How does a helical minibinder grip a site made largely of strands and loops? On this bacterial DUF1840 domain-containing protein, exposed backbone groups that need hydrogen-bond partners lie beside greasy methionine and proline side chains, with positive charges nearby. A binder has to cover the nonpolar surface without stranding the polar groups.

The target sequence is: MVVTFSTKAYANITMMGDVAKDMLKIMGHSGTVPGAFQPRDLPSALSNLQQAVDSSKAAEQDPKEGEFKPGLSQRALPLINLLKAAIDANADVMWDGK

The starting binder is: HMSPREFYRKYRRVIQQVIAVFLTLPEDDEEIRRAAARAGRRLARAILRGDAGAFRRALEEWLEEEPDLADAVEVLLEELEKVEAQ

Modelled complex:
């Protein structure tokens, strides 16, 4: 299963479904799919996700040699950018599964 | 072919969506990782050449090579179709 986050203000962001549900829970949502944030929900969602990223950088280990395992900071970056763009545009953010 | 800069400008949203899929792939599946590496090289080559046909073919080949990612790659192809209709 994959989840696509969308807003009129940014490119669609598609993630593997387990990663997407983890992101939603970090943002303060139950993790149910489909769903939406209204513009008023976005600042706290962004703040929660950014705080989790900041905390994870303190605990993240460097990737083992020859290994590509993106940490939370890398995985969350596209969604952080989507949230920032939606805040600036005062737009909804929606997500749906496939 | 268009220039790489023109290609990125037109295809920016699809490229960003492709990157997000790559960042969240299952890391414990060697077959998935190898197919993704091939797709990544083909996509990068298409971008560097401004070759929209090659970009589409790289996604189509990824869909054929890795059925376990069909849902993800189909979403990418649907987004690409929107750009091509512009």
């Amino acid at each position: 299963m994959v989840v696509t986050f969308s807003t009129k203000a940014y490119a669609n962001i598609t993630m593997m479904g387990d990663v997407a549900k983890d992101m939603l829970k970090i943002m303060g949502h139950s993790g149910t799919v489909p769903g939406a944030f209204q513009p008023r929900d976005l600042p706290s969602a962004l703040s929660n996700l950014q705080q989790a990223v900041d905390s994870s950088k303190a605990a993240e280990q460097d990737p083992k040699e020859g290994e590509f395992k993106p940490g939370l900071s890398q995985r969350a970056l596209p969604l952080i950018n989507l949230l920032k763009a939606a805040i600036d545009a005062n737009a909804d953010v929606m997500w749906d599964g496939k | 072919h268009m220039s790489p800069r023109e290609f990125y400008r037109k295809y920016r949203r699809v490229i960003q969506q492709v990157i997000a899929v790559f960042l969240t792939l299952p890391e414990d599946d060697e077959e998935i990782r190898r197919a993704a590496a091939r797709a990544g090289r083909r996509l990068a080559r298409a971008i560097l050449r401004g070759d929209a046909g090659a970009f589409r073919r790289a996604l189509e080949e990824w869909l054929e090579e890795e059925p376990d990612l069909a849902d993800a790659v189909e979403v990418l192809l649907e987004e690409l179709e929107k750009v091509e209709a512009q």

Every structure and outcome here is a computed prediction, untested by experiment. The binder meets the target mainly through helix 1, the loop after it, and helix 4. Each candidate is made from the best design so far, called the baseline, and compared with it.

The first candidate is L23E/E27P. Binder L23, in helix 1, rests against target P70 and P78, while loop residue E27 touches target K69 and forms a salt bridge with target R75. Basically, the pair pushes predicted binding sharply downward. No reliable complex emerges. Putting a charge against proline rings may be costly, but the two substitutions cannot be judged separately here.

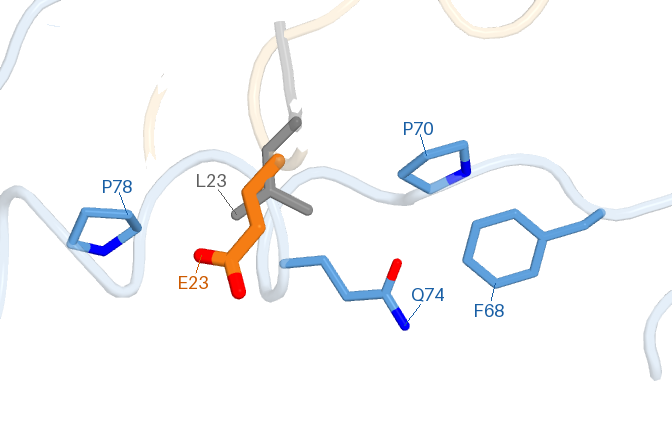
L23E near target P70 and P78, with the old side chain gray, the new one orange and target residues blue. Here and below, any dashes link polar atoms that lie close in one sampled model; a bond that most other predictions lack is treated as absent in the text.

Next comes A20F/A72Q. Binder A20, in helix 1, sits against target I13 and P78, and A72, in helix 4, only grazes target V2. According to the prediction, this makes the binder much worse at holding the target. Its placement becomes uncertain, perhaps because a phenyl ring cannot fit where a methyl group sat.

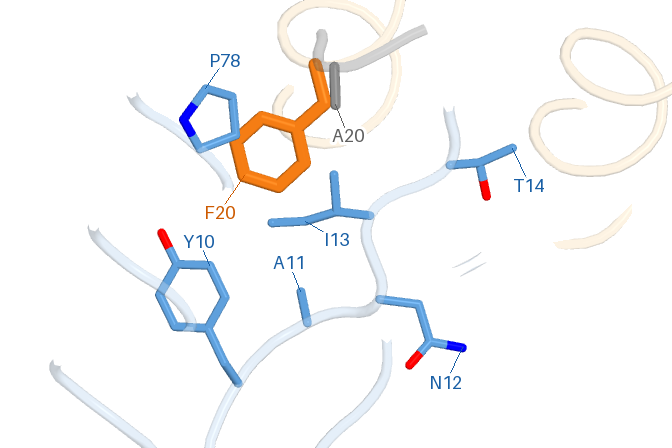
A20F beside target I13 and P78.

A72R/E78D changes helix 4, where A72 skims target V2 and E78 pairs with the charge of target K98. With both in place, modelled binding is far weaker than for the baseline. There is no dependable structure to explain this, though arginine adds considerable bulk and aspartate shortens the acid's reach.

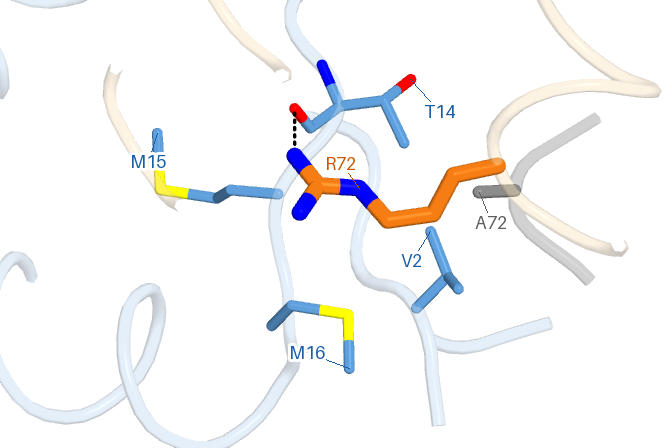
A72R near target V2, T14 and M16.

A20I/A72W/V75T alters binder A20, against target I13 and P78; A72, near target V2; and V75, in helix 4, against target T14 and K98. The trio drives predicted binding steeply downward, leaving no clear binding mode. Crowding at either former alanine is a plausible cause.

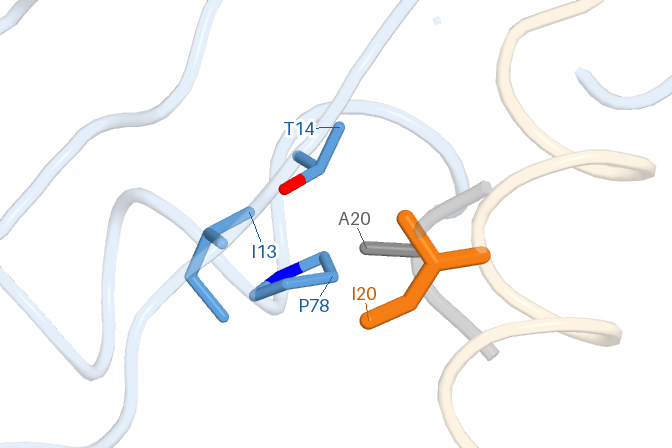
A20I beside target I13, T14 and P78.

In Q16L/A20S/V75Y, the replaced residues are helix 1's Q16, on target A11; A20, on target I13 and P78; and V75, on target T14 and K98. The prediction makes this binder about as good at holding the target, so the baseline stays. S20 keeps touching target P78 and hydrogen-bonds to the target T14 backbone, Y75 hydrogen-bonds to target T4, and binder L25 reaches target M16. However, L16 scarcely meets target A11, D71 leaves target V2, and E79 loses its hydrogen bond to target N12. Gains and losses may cancel.

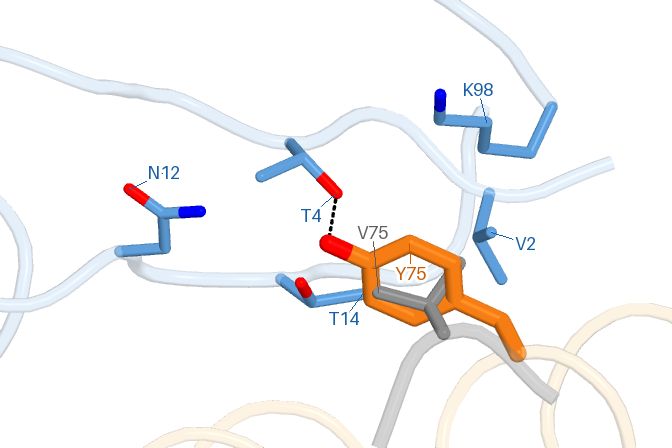
V75Y among target T4, T14 and K98.

Now consider T24I/K82S. Binder T24, in helix 1, nestles against target M15, M16 and V19 and hydrogen-bonds to the M16 backbone; K82, in helix 4, brushes target N12. With these substitutions, binding is expected to be far weaker than for the baseline. The complex is not reliably modelled. Isoleucine is larger than threonine and lacks its hydroxyl, so it may leave a target backbone group without a partner.

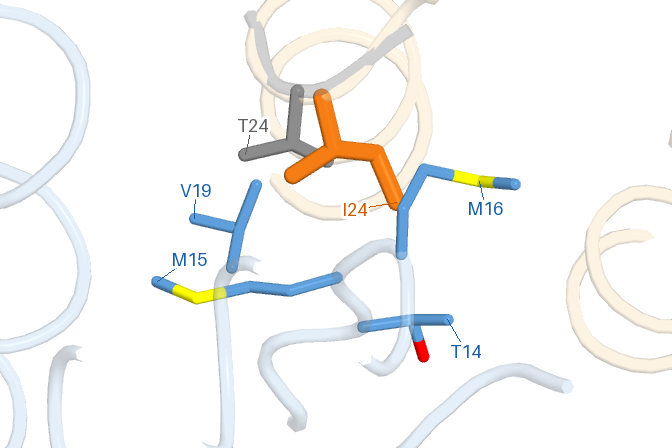
T24I, overlaid on the baseline's pose, near target M15, M16 and V19.

L23M/D28W replaces the leucine lying on target P70 and P78, along with a loop aspartate that has no lasting target contact. Basically, computed binding falls a long way, and the binder finds no convincing position. Methionine is still nonpolar, so shape may matter at position 23, although the tryptophan could equally be responsible.

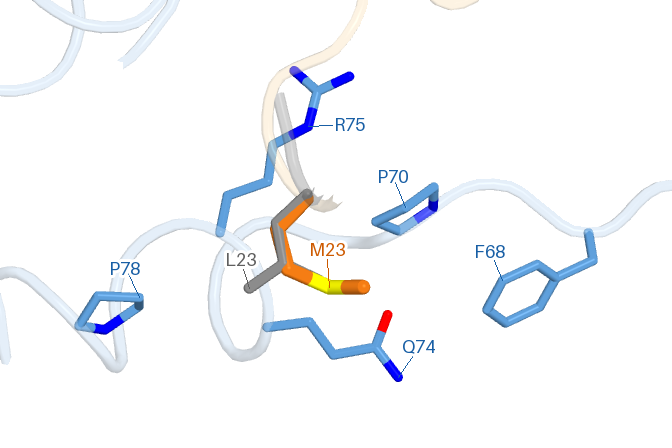
L23M near target P70, R75 and P78.

Q17A/L23I changes the same proline-facing leucine and helix 1's Q17, which touches target N12 and hydrogen-bonds to target T14. According to the prediction, the binder holds the target far less well. No trustworthy contacts can be read. Alanine cannot make a side-chain hydrogen bond and isoleucine branches closer to the backbone than leucine; either could hurt.

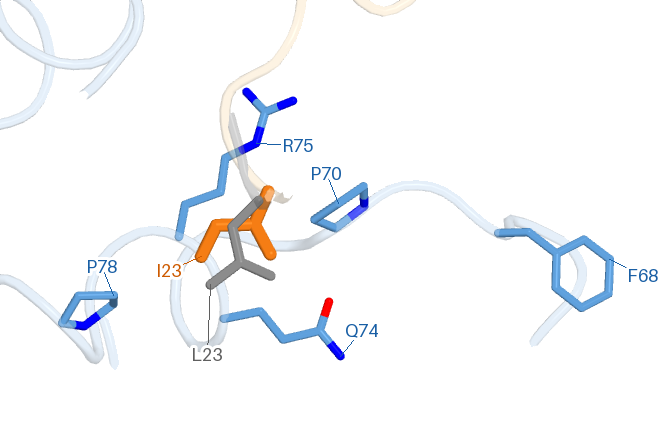
L23I beside target P70, Q74 and P78.

L23K/E27Q returns to the leucine on the target prolines and the glutamate that meets target K69 and R75. With this pair in place, predicted binding is much weaker than for the baseline, with no well-defined complex. Adding a positive charge and removing a negative one probably suits this basic part of the target poorly.

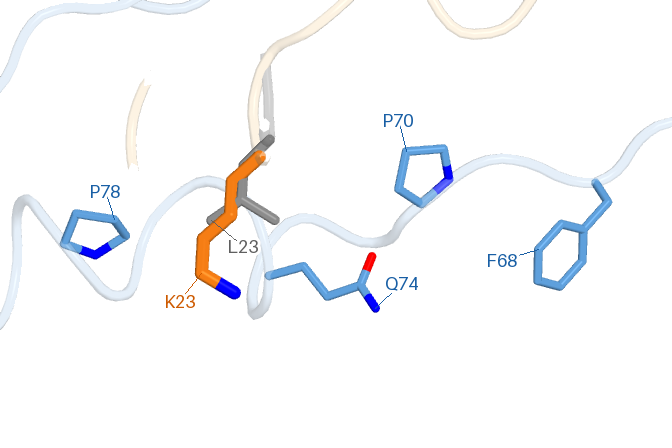
L23K near target F68, P70 and P78.

T24S/E27P alters the threonine bonded to the target M16 backbone and the glutamate bridged to target R75. Basically, it pushes predicted binding strongly upward, and this candidate becomes the baseline. S24 keeps the hydrogen bond and the packing against target M15, M16 and V19. P27 touches target K69 without the salt bridge, and binder L25 now meets target M16. Serine may fit its hydroxyl in more easily, and proline may stiffen the loop, but neither earns the credit alone. Since P27 is acceptable here, suspicion in the first candidate shifts toward L23E.

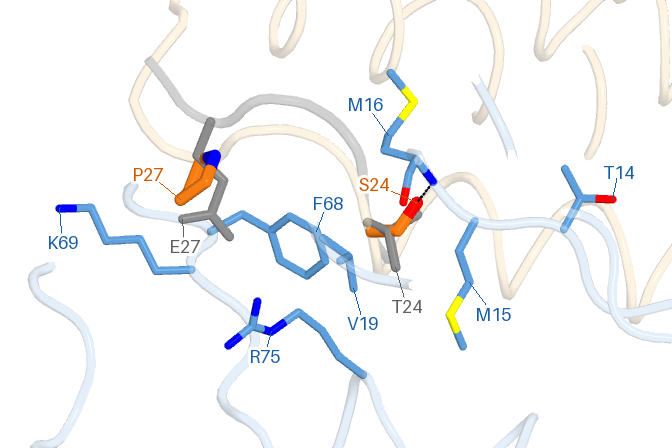
T24S/E27P with target M15, M16, V19, K69 and R75.

Q17N/E65D shortens two side chains: Q17, which contacts target N12 and T14, and helix 3's E65, which has no persistent target contact. According to the prediction, this makes the binder better at holding the target, and both substitutions carry forward. N17 retains a hydrogen bond to target T14, adds bonds to the backbone of target N12 and T14, and lies against target N12, I13 and T14. Binder E79 also settles against target N12. The shorter amide seems better placed along the strand, though E65D may contribute.

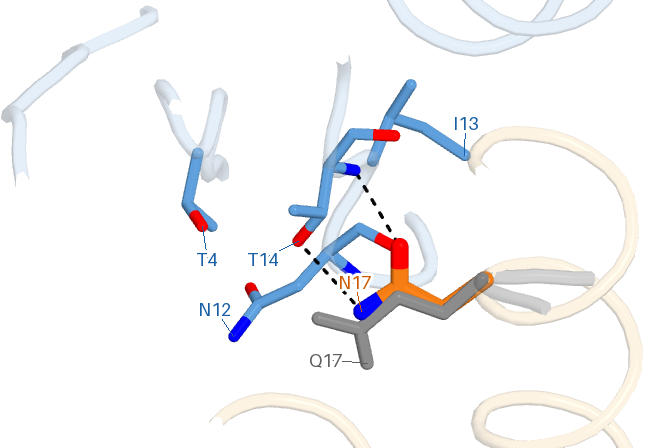
Q17N alongside target N12, I13 and T14.

S24I/E79L replaces the serine bonded to the target M16 backbone and the helix 4 glutamate that touches and hydrogen-bonds to target N12. With both in place, modelled binding is far weaker than for the baseline. No credible arrangement results. As with T24I, nonpolar bulk may be unable to compensate for lost hydrogen bonding.

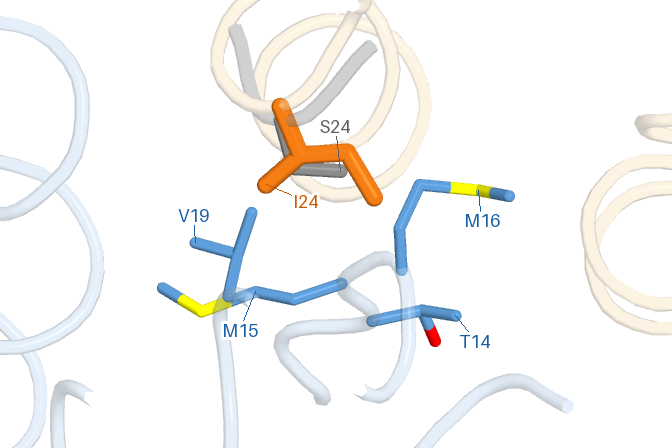
S24I, overlaid on the baseline's pose, near target M15, M16 and V19.

N17Q/A20I/P27L changes the asparagine along target N12 to T14, the alanine on target I13 and P78, and the proline on target K69. Together they send predicted binding far downward. Q17 retains only a hydrogen bond to the target N12 backbone, I20 additionally reaches target M15, and L27 shifts to target F68. Binder R13 leaves target Y10, and V21 loses both its packing and its backbone-to-backbone hydrogen bond with target T14. The larger residue at position 20 may wedge helix and strand apart.

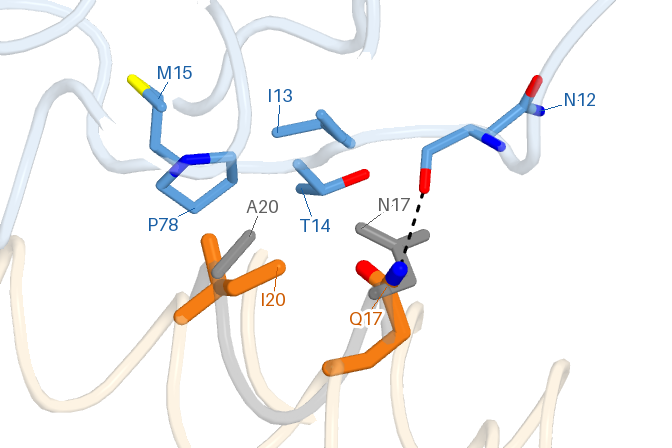
N17Q/A20I with target N12, I13, T14, M15 and P78.

R13S/L23T/D71M involves helix 1's R13, on target Y10 and A11; L23, which in this baseline lies against target Q74, R75 and P78; and helix 4's D71, on target V2. The prediction makes this binder much worse at holding the target. S13 and M71 make only glancing contact, while T23 touches target P70 and R75. Binder Q16 gains a hydrogen bond to target Y10, but binder N17, A20 and L25 lose packing against target N12, I13 and M16, respectively. Smaller side chains at 13 and 23 may loosen the helix's seating.

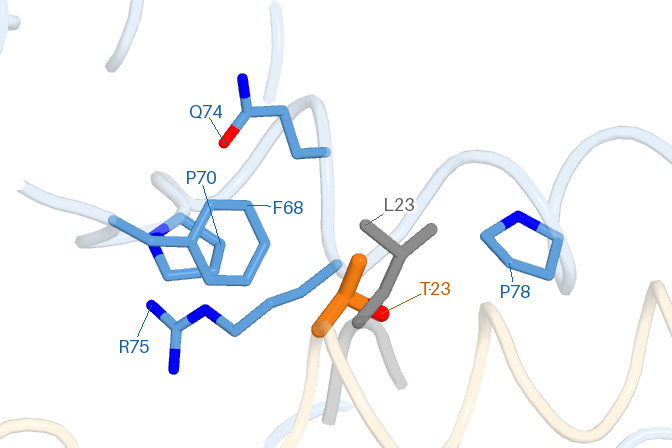
L23T among target P70, Q74, R75 and P78.

R13K/Q16I/D29S changes R13, on target Y10 and A11; Q16, on target A11; and D29, a loop residue without stable target contact. With these in place, predicted binding is stronger than for the baseline, and all three are kept. K13 touches only target A11, while I16 covers target Y10 and A11. Binder N17 gives up its bond to the target N12 backbone. Nonpolar packing against the tyrosine may explain the gain, although no substitution is tested alone.

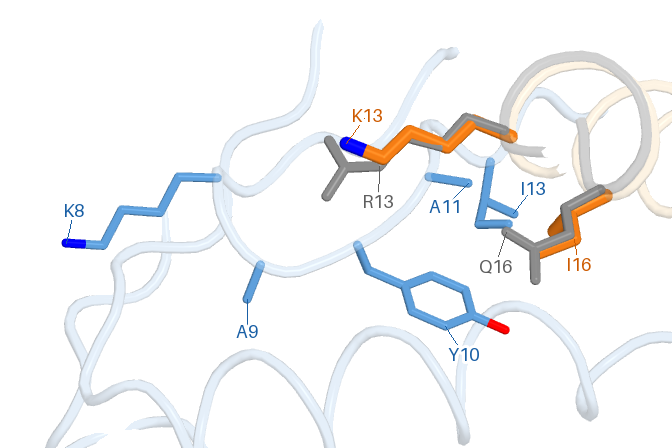
R13K/Q16I beside target Y10 and A11.

K13L/S24A/E79N replaces the lysine on target A11, the serine bonded to the target M16 backbone, and the glutamate bonded to target N12. Basically, the combination pushes computed binding sharply downward, and the binder's position becomes unclear. Alanine is small, so a problem at position 24 would point to the missing hydroxyl, but the other substitutions may share the blame.

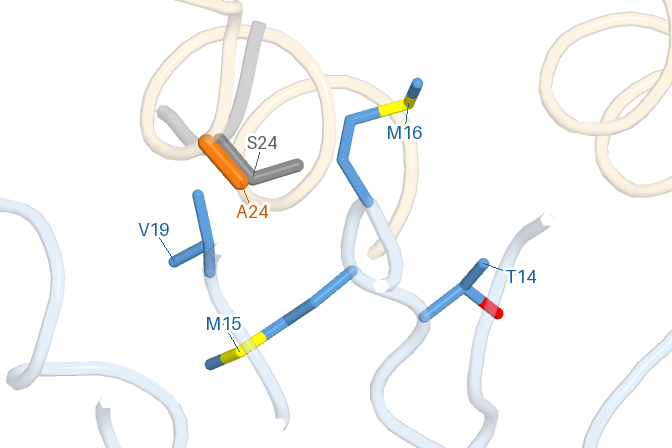
S24A near target M15, M16 and V19.

The best design overall carries R13K/Q16I/Q17N/T24S/E27P/D29S/E65D. It has a confidently modelled interface and is predicted to bind far better than the starting binder.

Its sequence is: HMSPREFYRKYRKVIINVIAVFLSLPPDSEEIRRAAARAGRRLARAILRGDAGAFRRALEEWLEDEPDLADAVEVLLEELEKVEAQ

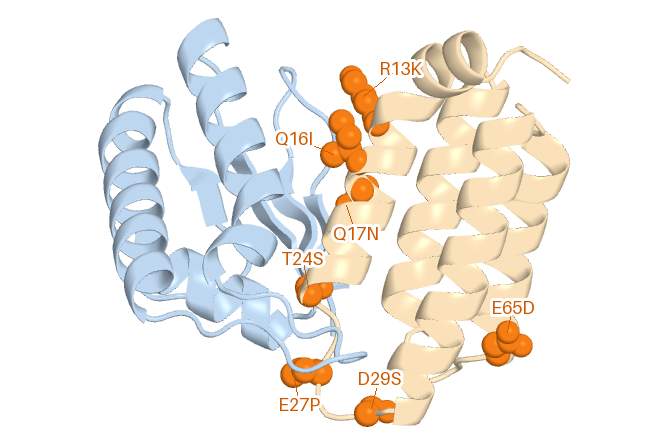
The whole final complex, with the target pale blue, the binder pale orange and side chains that differ from the start as orange spheres.

For this target, the predictions favor a helix that lies close to the strand and meets its backbone with short polar side chains: asparagine at binder position 17 for target T14, and serine at 24 for target M16. Between them, a small residue at 20 appears to leave room for binder V21's backbone bond to target T14. Nonpolar packing flanks this center, with isoleucine at 16 on target Y10 and A11 and leucine at 23 against target P70, Q74, R75 and P78. Proline suits loop position 27, where the salt bridge is dispensable. Binder L69, D71, V75 and E79 add support at target M16, V2, T14 and N12, respectively.

The predictions disfavor bulk at 20 or 72, loss of the hydroxyl at 24, and every tested replacement of L23. Because the substitutions always come in groups, these preferences are inferences from recurring patterns.